The binder, an antibody Fv, covered a surface of strands and adjoining loops in the C-terminal half of a lipocalin from Ascaridoidea, where basic side chains lay among hydrophobic ones. Every structure and binding outcome described here was computed, not measured.

Target: MRMLLASIICLMMVLESSSPCKIMLTIISKTVNPFLFQAIVPAIRVKTAITEFVYKEQTRVTVVEGMKCHEKRWILKTWKKLGSQWVAAKERRMKLDGNGRLNITVFDNYVPILYSRMGIVCSFGPC

Starting binder: VH: EVQLQQSGAELVKAGASVKLSCPASGLTLTNNVAHWVKQRPEQGLEWIGRIVFSRGYTKFDPKFQGKATITADTSSNTAYLQLSSLTSEDTAVYYCARVDGNDLVYWGQGTTLTVSS VL: DIQMTQSSSSFSVSLGDRVTITCKATEDVSYNLAWYQQKPGSAPRLLISGAETLHTGVPSRFSGSGSGKDYTLSITSLQTEDVATYYCQQTFSSSRTFGGGTKLEIK

A model of the two together, with the target as the first chain:
């Protein structure tokens, strides 16, 4: 009992100090051009659904949840429409972690831009 | 409206220490991060380090390790830069800046530090 | 740490010119690059976020481009108020290194 309880307490303390991550991603189109967006979070082996945006100010929300999300850089990907096909546009890697909200905007250049955030920490990357 | 009003100019003897302050007003962001930047006369910008207010986490450029200390007071929304063992190489303007999104959007006016022998 | 090199420390330019300022990183910074303008006696001003995105209130004659290790700030139809020093900064790593700066001077 005591060793098992101590092991559980030690594990819980490690998890609490290990930076739990729950981030509500809001992706906002600032372009009339169609694009696709996906966030990949390698540290927790998560890929968000590839989401289509077809008009300006269109908004999509998704949630990323796990532990130590910053341990590997997130990969933010966009695709642009060329004729009838989707082709790779931009890929931006950055460290993100925390518990809160993150707004990402995409303009005509297709580069994902951190527009605003609450509760997002950048322990090992850009902030 | 965001304003960063840095402390006034300092004239300090070599070997001493100095603590510069950067109170901010109008900033309602819960994820406060303050950066410090050095600029020697007629020289470029040098990133010193930053602090995350909520946890007190700091990160420094390696060449400022042991020279610079960055602290913060969340209740007064103030960041501080302390420089130790001052030399003529520390004579510079020191800027504080606050992040919006991912980049340094809000800047203080700079504090001129002059180190005399 | 990532080192940032701006190939020219100064340019002599004429009003109305197209000016191109380059910035090279020692490793791929994946669009995590900002551009700043600084006039004498003033704090720096953010111009470009994410290598290519114009910050609010910055004139449209400014633009950014590049990828990987190589980035460019361009000014079309140079104005007198654009005479300043320009710095790139990588924001990819936690040590946010500035370039050495490029000063524009009127001929």
């Amino acid at each position: 009992m005591r060793m098992l309880l101590a092991s559980i307490i030690c594990l819980m303390m490690v998890l609490e100090s290990s930076s739990p991550c729950k981030i509500m991603l809001t992706i906002i189109s600032k372009t009339v051009n169609p694009f696709l967006f996906q966030a990949i979070v390698p540290a927790i082996r998560v890929k968000t659904a590839i989401t289509e945006f077809v008009y300006k100010e269109q908004t999509r929300v998704t949630v990323v949840e796990g532990m130590k999300c910053h341990e590997k850089r997130w990969i933010l990907k966009t695709w642009k429409k060329l004729g009838s096909q989707w082709v790779a546009a931009k890929e931006r890697r950055m460290k993100l972690d925390g518990n809160g909200r993150l707004n990402i905007t995409v303009f005509d250049n297709y580069v994902p831009i951190l527009y605003s955030r609450m509760g997002i920490v950048c322990s090992f990357g850009p902030c | 409206e965001v304003q960063l009003q840095q402390s006034g100019a300092e004239l300090v003897k070599a070997g001493a220490s100095v603590k510069l302050s950067c109170p901010a007003s109008g900033l309602t962001l819960t994820n406060n991060v303050a950066h410090w930047v050095k600029q020697r006369p007629e020289q470029g910008l040098e990133w010193i380090g930053r602090i995350v207010f909520s946890r007190g986490y700091t990160k420094f450029d390696p060449k400022f390790q042991g020279k610079a200390t960055i602290t913060a007071d969340t209740s007064s929304n103030t960041a501080y830069l302390q420089l130790s063992s001052l030399t003529s190489e520390d004579t510079a303007v020191y800027y504080c800046a606050r992040v919006d999104g991912n980049d340094l959007v809000y800047w203080g006016q700079g504090t001129t530090l002059t180190v005399s022998s | 740490d990532i080192q940032m090199t701006q190939s020219s420390s100064s340019f002599s330019v004429s009003l109305g010119d197209r000016v191109t300022i380059t910035c090279k990183a020692t490793e791929d910074v994946s669009y995590n690059l900002a551009w700043y303008q600084q006039k004498p006696g003033s704090a720096p001003r953010l111009l470009i976020s994410g290598a290519e995105t114009l910050h609010t209130g910055v004139p449209s004659r400014f633009s950014g481009s590049g990828s990987g290790k190589d980035y460019t700030l361009s000014i079309t139809s140079l104005q007198t108020e654009d005479v300043a020093t320009y710095y790139c900064q990588q924001t990819f790593s936690s040590s946010r290194t500035f370039g050495g700066g490029t000063k524009l001077e009127i001929k």

Residues are numbered sequentially along each chain. Those marked heavy or light belong to the binder.

## Design 1

The first swap was T to Y at light position 53, in CDR-L2. The threonine packed against target F107 and I113 and hydrogen-bonded to N109. Following the swap, predicted binding was greatly reduced. No reliable pose emerged, perhaps because the ring was too bulky for this spot.

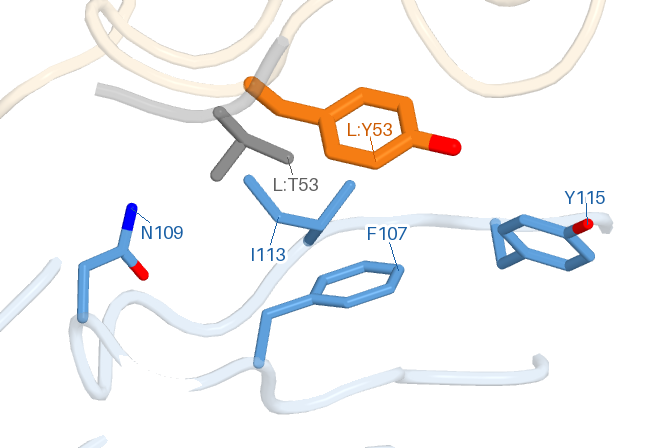
Light T to Y at position 53, with target F107, N109, I113 and Y115 (old side chain gray, new orange, target blue). Here and below, any dashes link polar atoms that lie close in one sampled model; the text counts only contacts that most of the models share.

## Design 2

E to P at light position 52 replaced a glutamate that formed a salt bridge with target K90, lay against N109 and V111, and bonded to N109 through its backbone. This presumably made the binder far inferior to the running best. The pose changed, with proline only grazing target M24. Losing the charge and constraining the backbone may both have contributed.

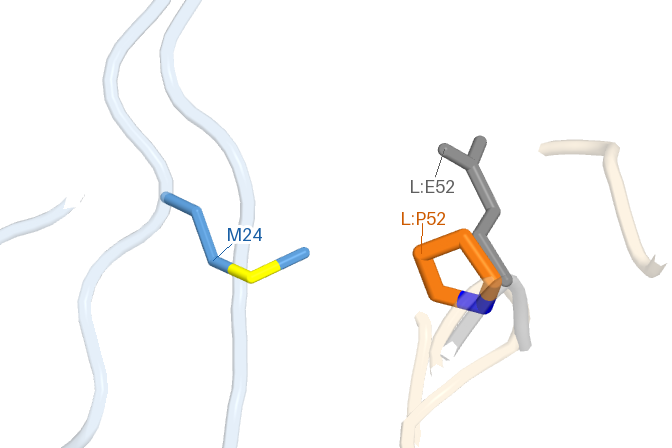
Light E to P at position 52, with target M24 and the old binder overlaid on the new pose.

## Design 3

Y to W at light position 31, in CDR-L1, enlarged a ring resting on target K90, R92 and V111. This binder was a much weaker predicted hit than the running best. Tryptophan kept only K90, and heavy N102 lost target P126, suggesting that the larger ring fitted poorly.

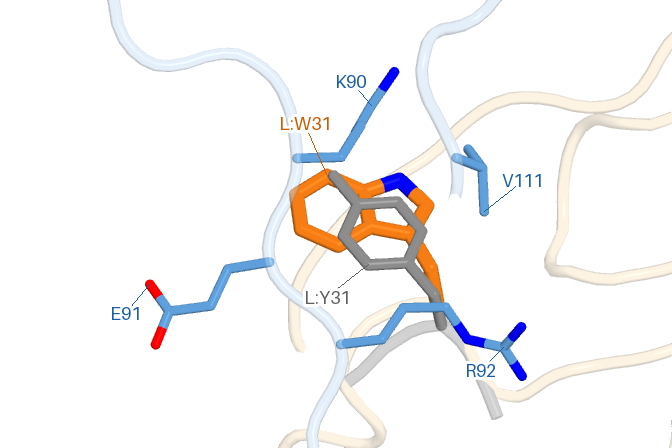
Light Y to W at position 31, with target K90, E91, R92 and V111.

## Design 4

E to D at light position 52 shortened the side chain that paired with target K90. Against the running best, the variant lost heavily on predicted affinity. Its placement was uncertain. Since the charge was retained, glutamate's reach probably mattered too.

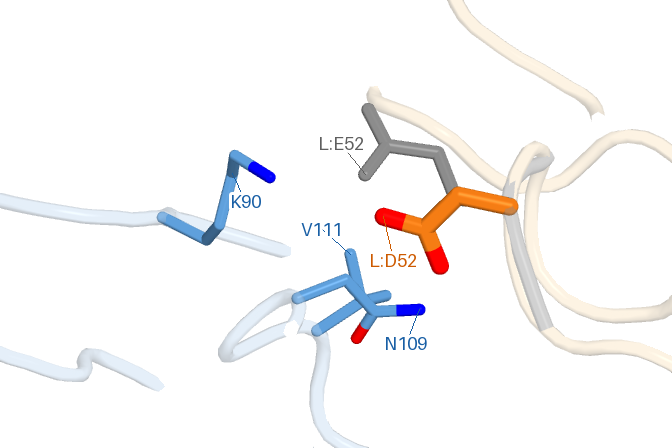
Light E to D at position 52, overlaid on the earlier pose, with target K90, N109 and V111.

## Design 5

N to P at heavy position 31, in CDR-H1, altered a residue that only brushed target R117, G119, I120 and V121. Following the swap, modelled binding fell sharply. Proline packed on target R117 and heavy T30 bonded to that residue's backbone, while heavy N102 lost target P126. These contacts did not readily explain so large a drop.

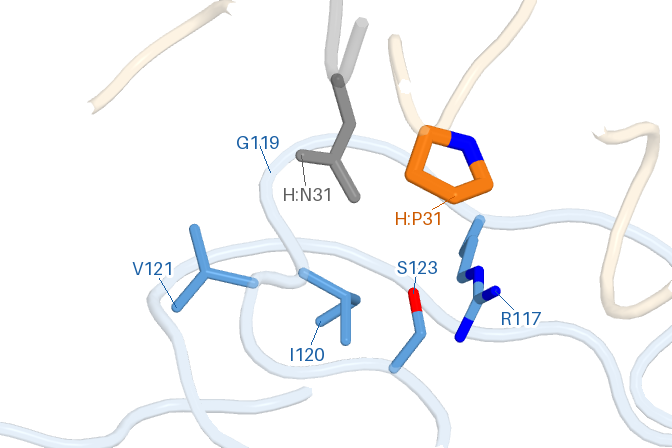
Heavy N to P at position 31, with target R117, G119, I120, V121 and S123.

## Design 6

F to Y at light position 92, in CDR-L3, modified a residue that packed on target R73 and R93 and made a backbone hydrogen bond to R73. In predicted binding, this design surpassed the running best and replaced it. Tyrosine kept those contacts and added a hydrogen bond to R73, plausibly the source of the gain, although heavy R50 lost its bond to the target S123 backbone.

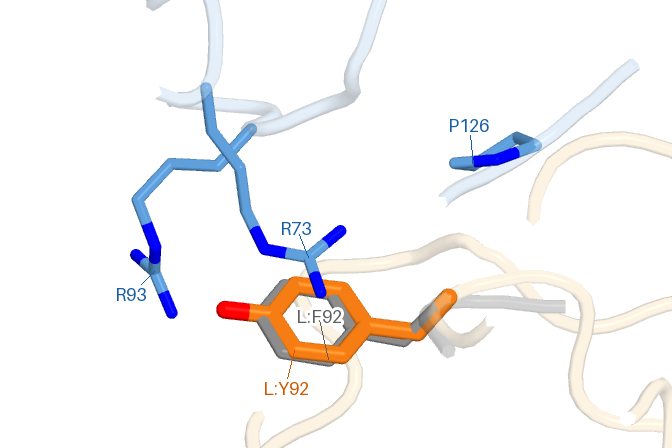
Light F to Y at position 92, with target R73, R93 and P126.

## Design 7

The next swap was N to W at heavy position 102, in CDR-H3, where asparagine now lay against target L114. This binder was a stronger predicted hit and became the running best. Tryptophan contacted target M94, L114 and S123, probably burying hydrophobic surface that asparagine could not cover.

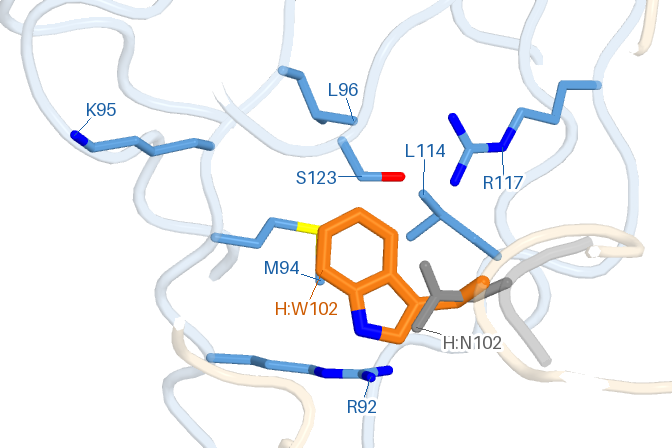
Heavy N to W at position 102, with target residues including M94, L96, L114 and S123.

## Design 8

Three swaps were combined: Y to I at heavy position 57, D to K at heavy position 100, and H to Y at light position 55. The tyrosine had packed on target P126 and C127, the aspartate had skimmed Y115, and the histidine had no stable contact. The variant beat the running best on predicted affinity, and all three swaps were carried forward. Heavy I57 met target S123, heavy K100 grazed target L114 and Y115, and light Y55 made no lasting contact. No single swap could be credited.

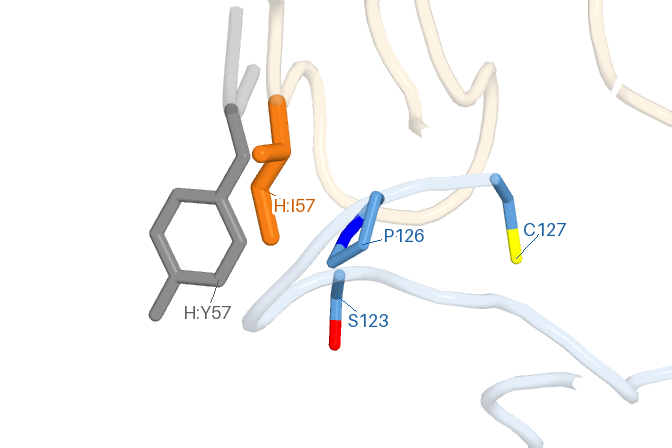
Heavy Y to I at position 57, with target S123, P126 and C127.

## Design 9

G to L at heavy position 101 accompanied S to D at light position 30 and S to A at light position 94. The glycine backbone bonded to target R117. Light S30 hydrogen-bonded to the backbone of target E91 and R93 and packed on R93, while light S94 rested on target P126 and C127. Following these swaps, predicted binding was greatly reduced. No dependable pose was found, and the cause could not be isolated.

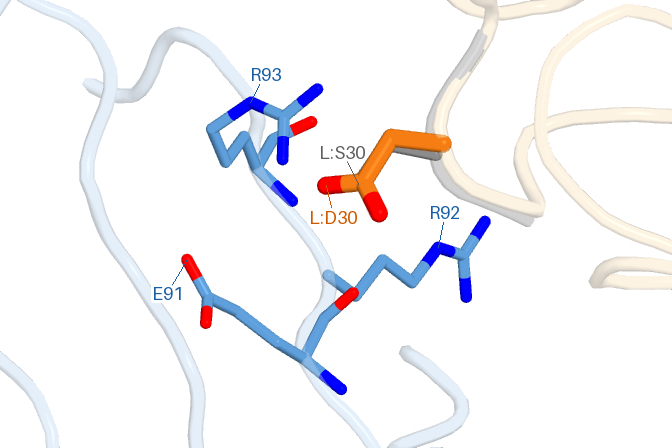
Light S to D at position 30, overlaid on the earlier pose, with target E91, R92 and R93.

## Design 10

S to Q at light position 30 lengthened the residue bonded to the target E91 and R93 backbone. This presumably left the binder far inferior to the running best. The complex could not be modelled with confidence. Serine's short hydroxyl-bearing side chain likely suited such a close approach to the strand.

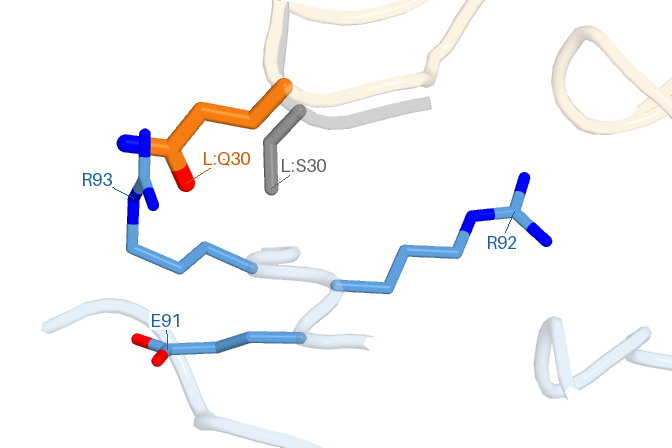
Light S to Q at position 30, overlaid on the earlier pose, with target E91, R92 and R93.

## Design 11

Y to F at light position 92 reversed an earlier swap, at a residue touching target R73 and R93. The binder was predicted to be a comparable hit, and the running best kept its tyrosine. Phenylalanine lost the extra bond to R73 but preserved the packing and backbone bond, so the hydroxyl appeared dispensable in this background.

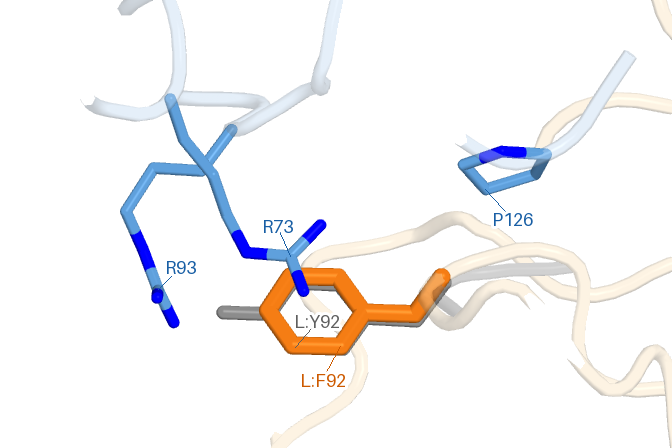
Light Y to F at position 92, with target R73, R93 and P126.

## Design 12

W to N at heavy position 102 was joined by S to G at light position 30 and E to F at light position 52. The tryptophan by now covered target M94, L96, L114, R117 and C127, the serine held the target's E91 and R93 backbone, and the glutamate paired with its K90. The variant lost badly to the running best on predicted affinity. The binder moved: heavy N102 met target Q58 and R60, light G30 grazed target A49, V61 and T62, and light F52 lay on target M24, V61 and V63. Removing three anchors together probably cost it the original site.

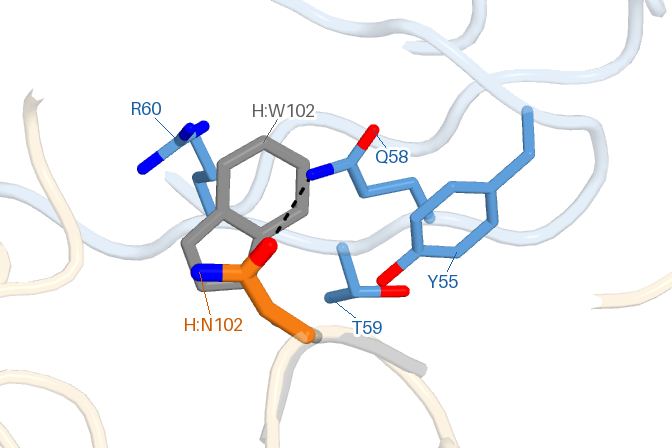
Heavy W to N at position 102, with target Y55, Q58, T59 and R60 and the old binder overlaid on the new pose.

## Design 13

This design combined I to Y at heavy position 57, W to D at heavy position 102, and E to S at light position 52. The old residues touched target S123, the patch around L114, and K90, respectively. Following these swaps, computed binding dropped steeply. In a different pose, heavy Y57 met target V54, heavy D102 contacted target Y55, Q58 and T59 and formed a salt bridge with R60, and light S52 had no stable partner. The new contacts apparently could not replace the old.

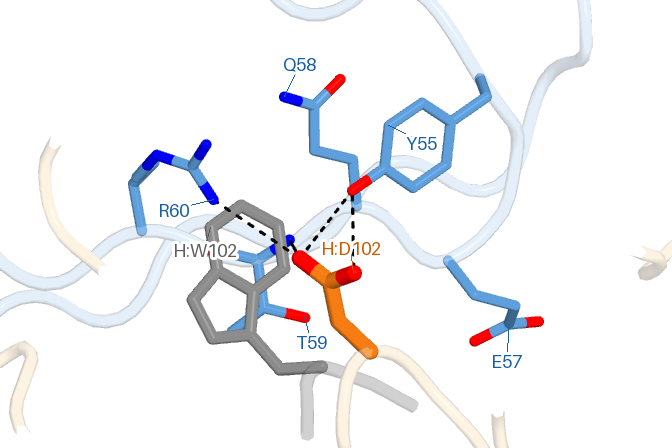
Heavy W to D at position 102, with target Y55, Q58, T59 and R60 and the old binder overlaid on the new pose.

## Design 14

G to Y at heavy position 101 came with N to A at light position 32 and S to D at light position 94. The glycine bonded to target R117, the asparagine to R92 and the R93 backbone, and the serine lay on P126 and C127. In predicted binding, the result was far inferior to the running best. Heavy Y101 kept the backbone bond and added target Y115, light D94 met target S123, and light Y92 gained a bond to target R93. However, light A32 scarcely reached target R92, and light Y31 lost it. That weakened grip was a plausible but unisolated cause.

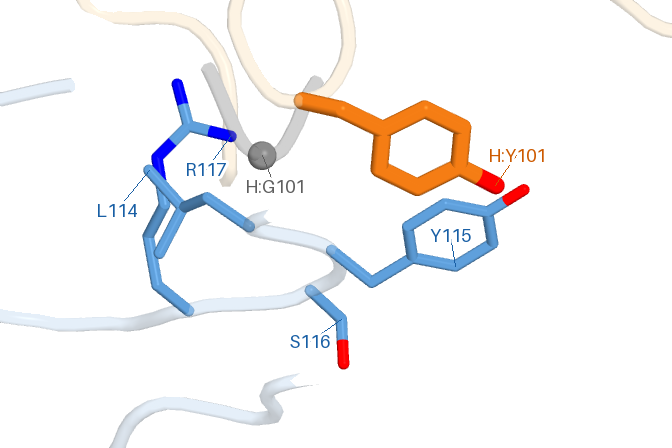
Heavy G to Y at position 101, with target L114, Y115, S116 and R117.

## The overall best design

Design 8 was the overall best, predicted to bind far better than the start through a confidently modelled interface. It carried heavy I57, K100 and W102 and light Y55 and Y92.

Final binder: VH: EVQLQQSGAELVKAGASVKLSCPASGLTLTNNVAHWVKQRPEQGLEWIGRIVFSRGITKFDPKFQGKATITADTSSNTAYLQLSSLTSEDTAVYYCARVKGWDLVYWGQGTTLTVSS VL: DIQMTQSSSSFSVSLGDRVTITCKATEDVSYNLAWYQQKPGSAPRLLISGAETLYTGVPSRFSGSGSGKDYTLSITSLQTEDVATYYCQQTYSSSRTFGGGTKLEIK

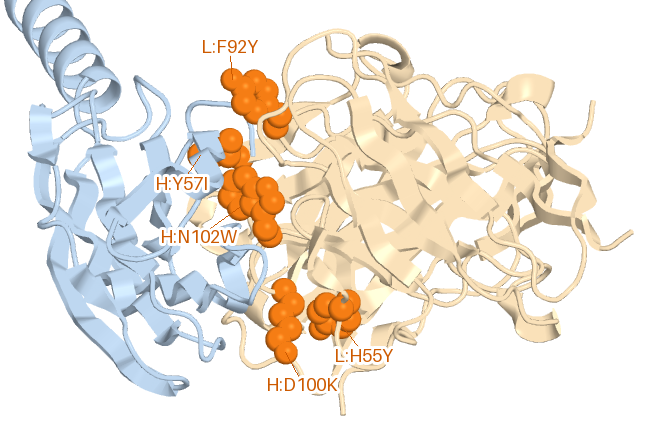
The final complex, with the target pale blue, the binder pale orange and side chains differing from the start as orange spheres.

## What the target wanted

The predictions favored a closely fitted light chain along target K90 to R93: a small hydroxyl at light position 30, tyrosine at 31, and a long acidic side chain at 52. Light D28 and N32 supplied further polar contacts, though neither was tested alone. Compact light T53 suited target F107, N109 and I113, and either F or Y served at light position 92, against target R73 and R93. On the heavy chain, a large aromatic at position 102 was favored over the hydrophobic patch of target M94, L96 and L114.

The predictions disfavored larger residues at light positions 30, 31 and 53, any tested replacement of light E52, and proline at heavy position 31. Swaps at heavy position 101 and light position 94 fared poorly, but only combinations were tried.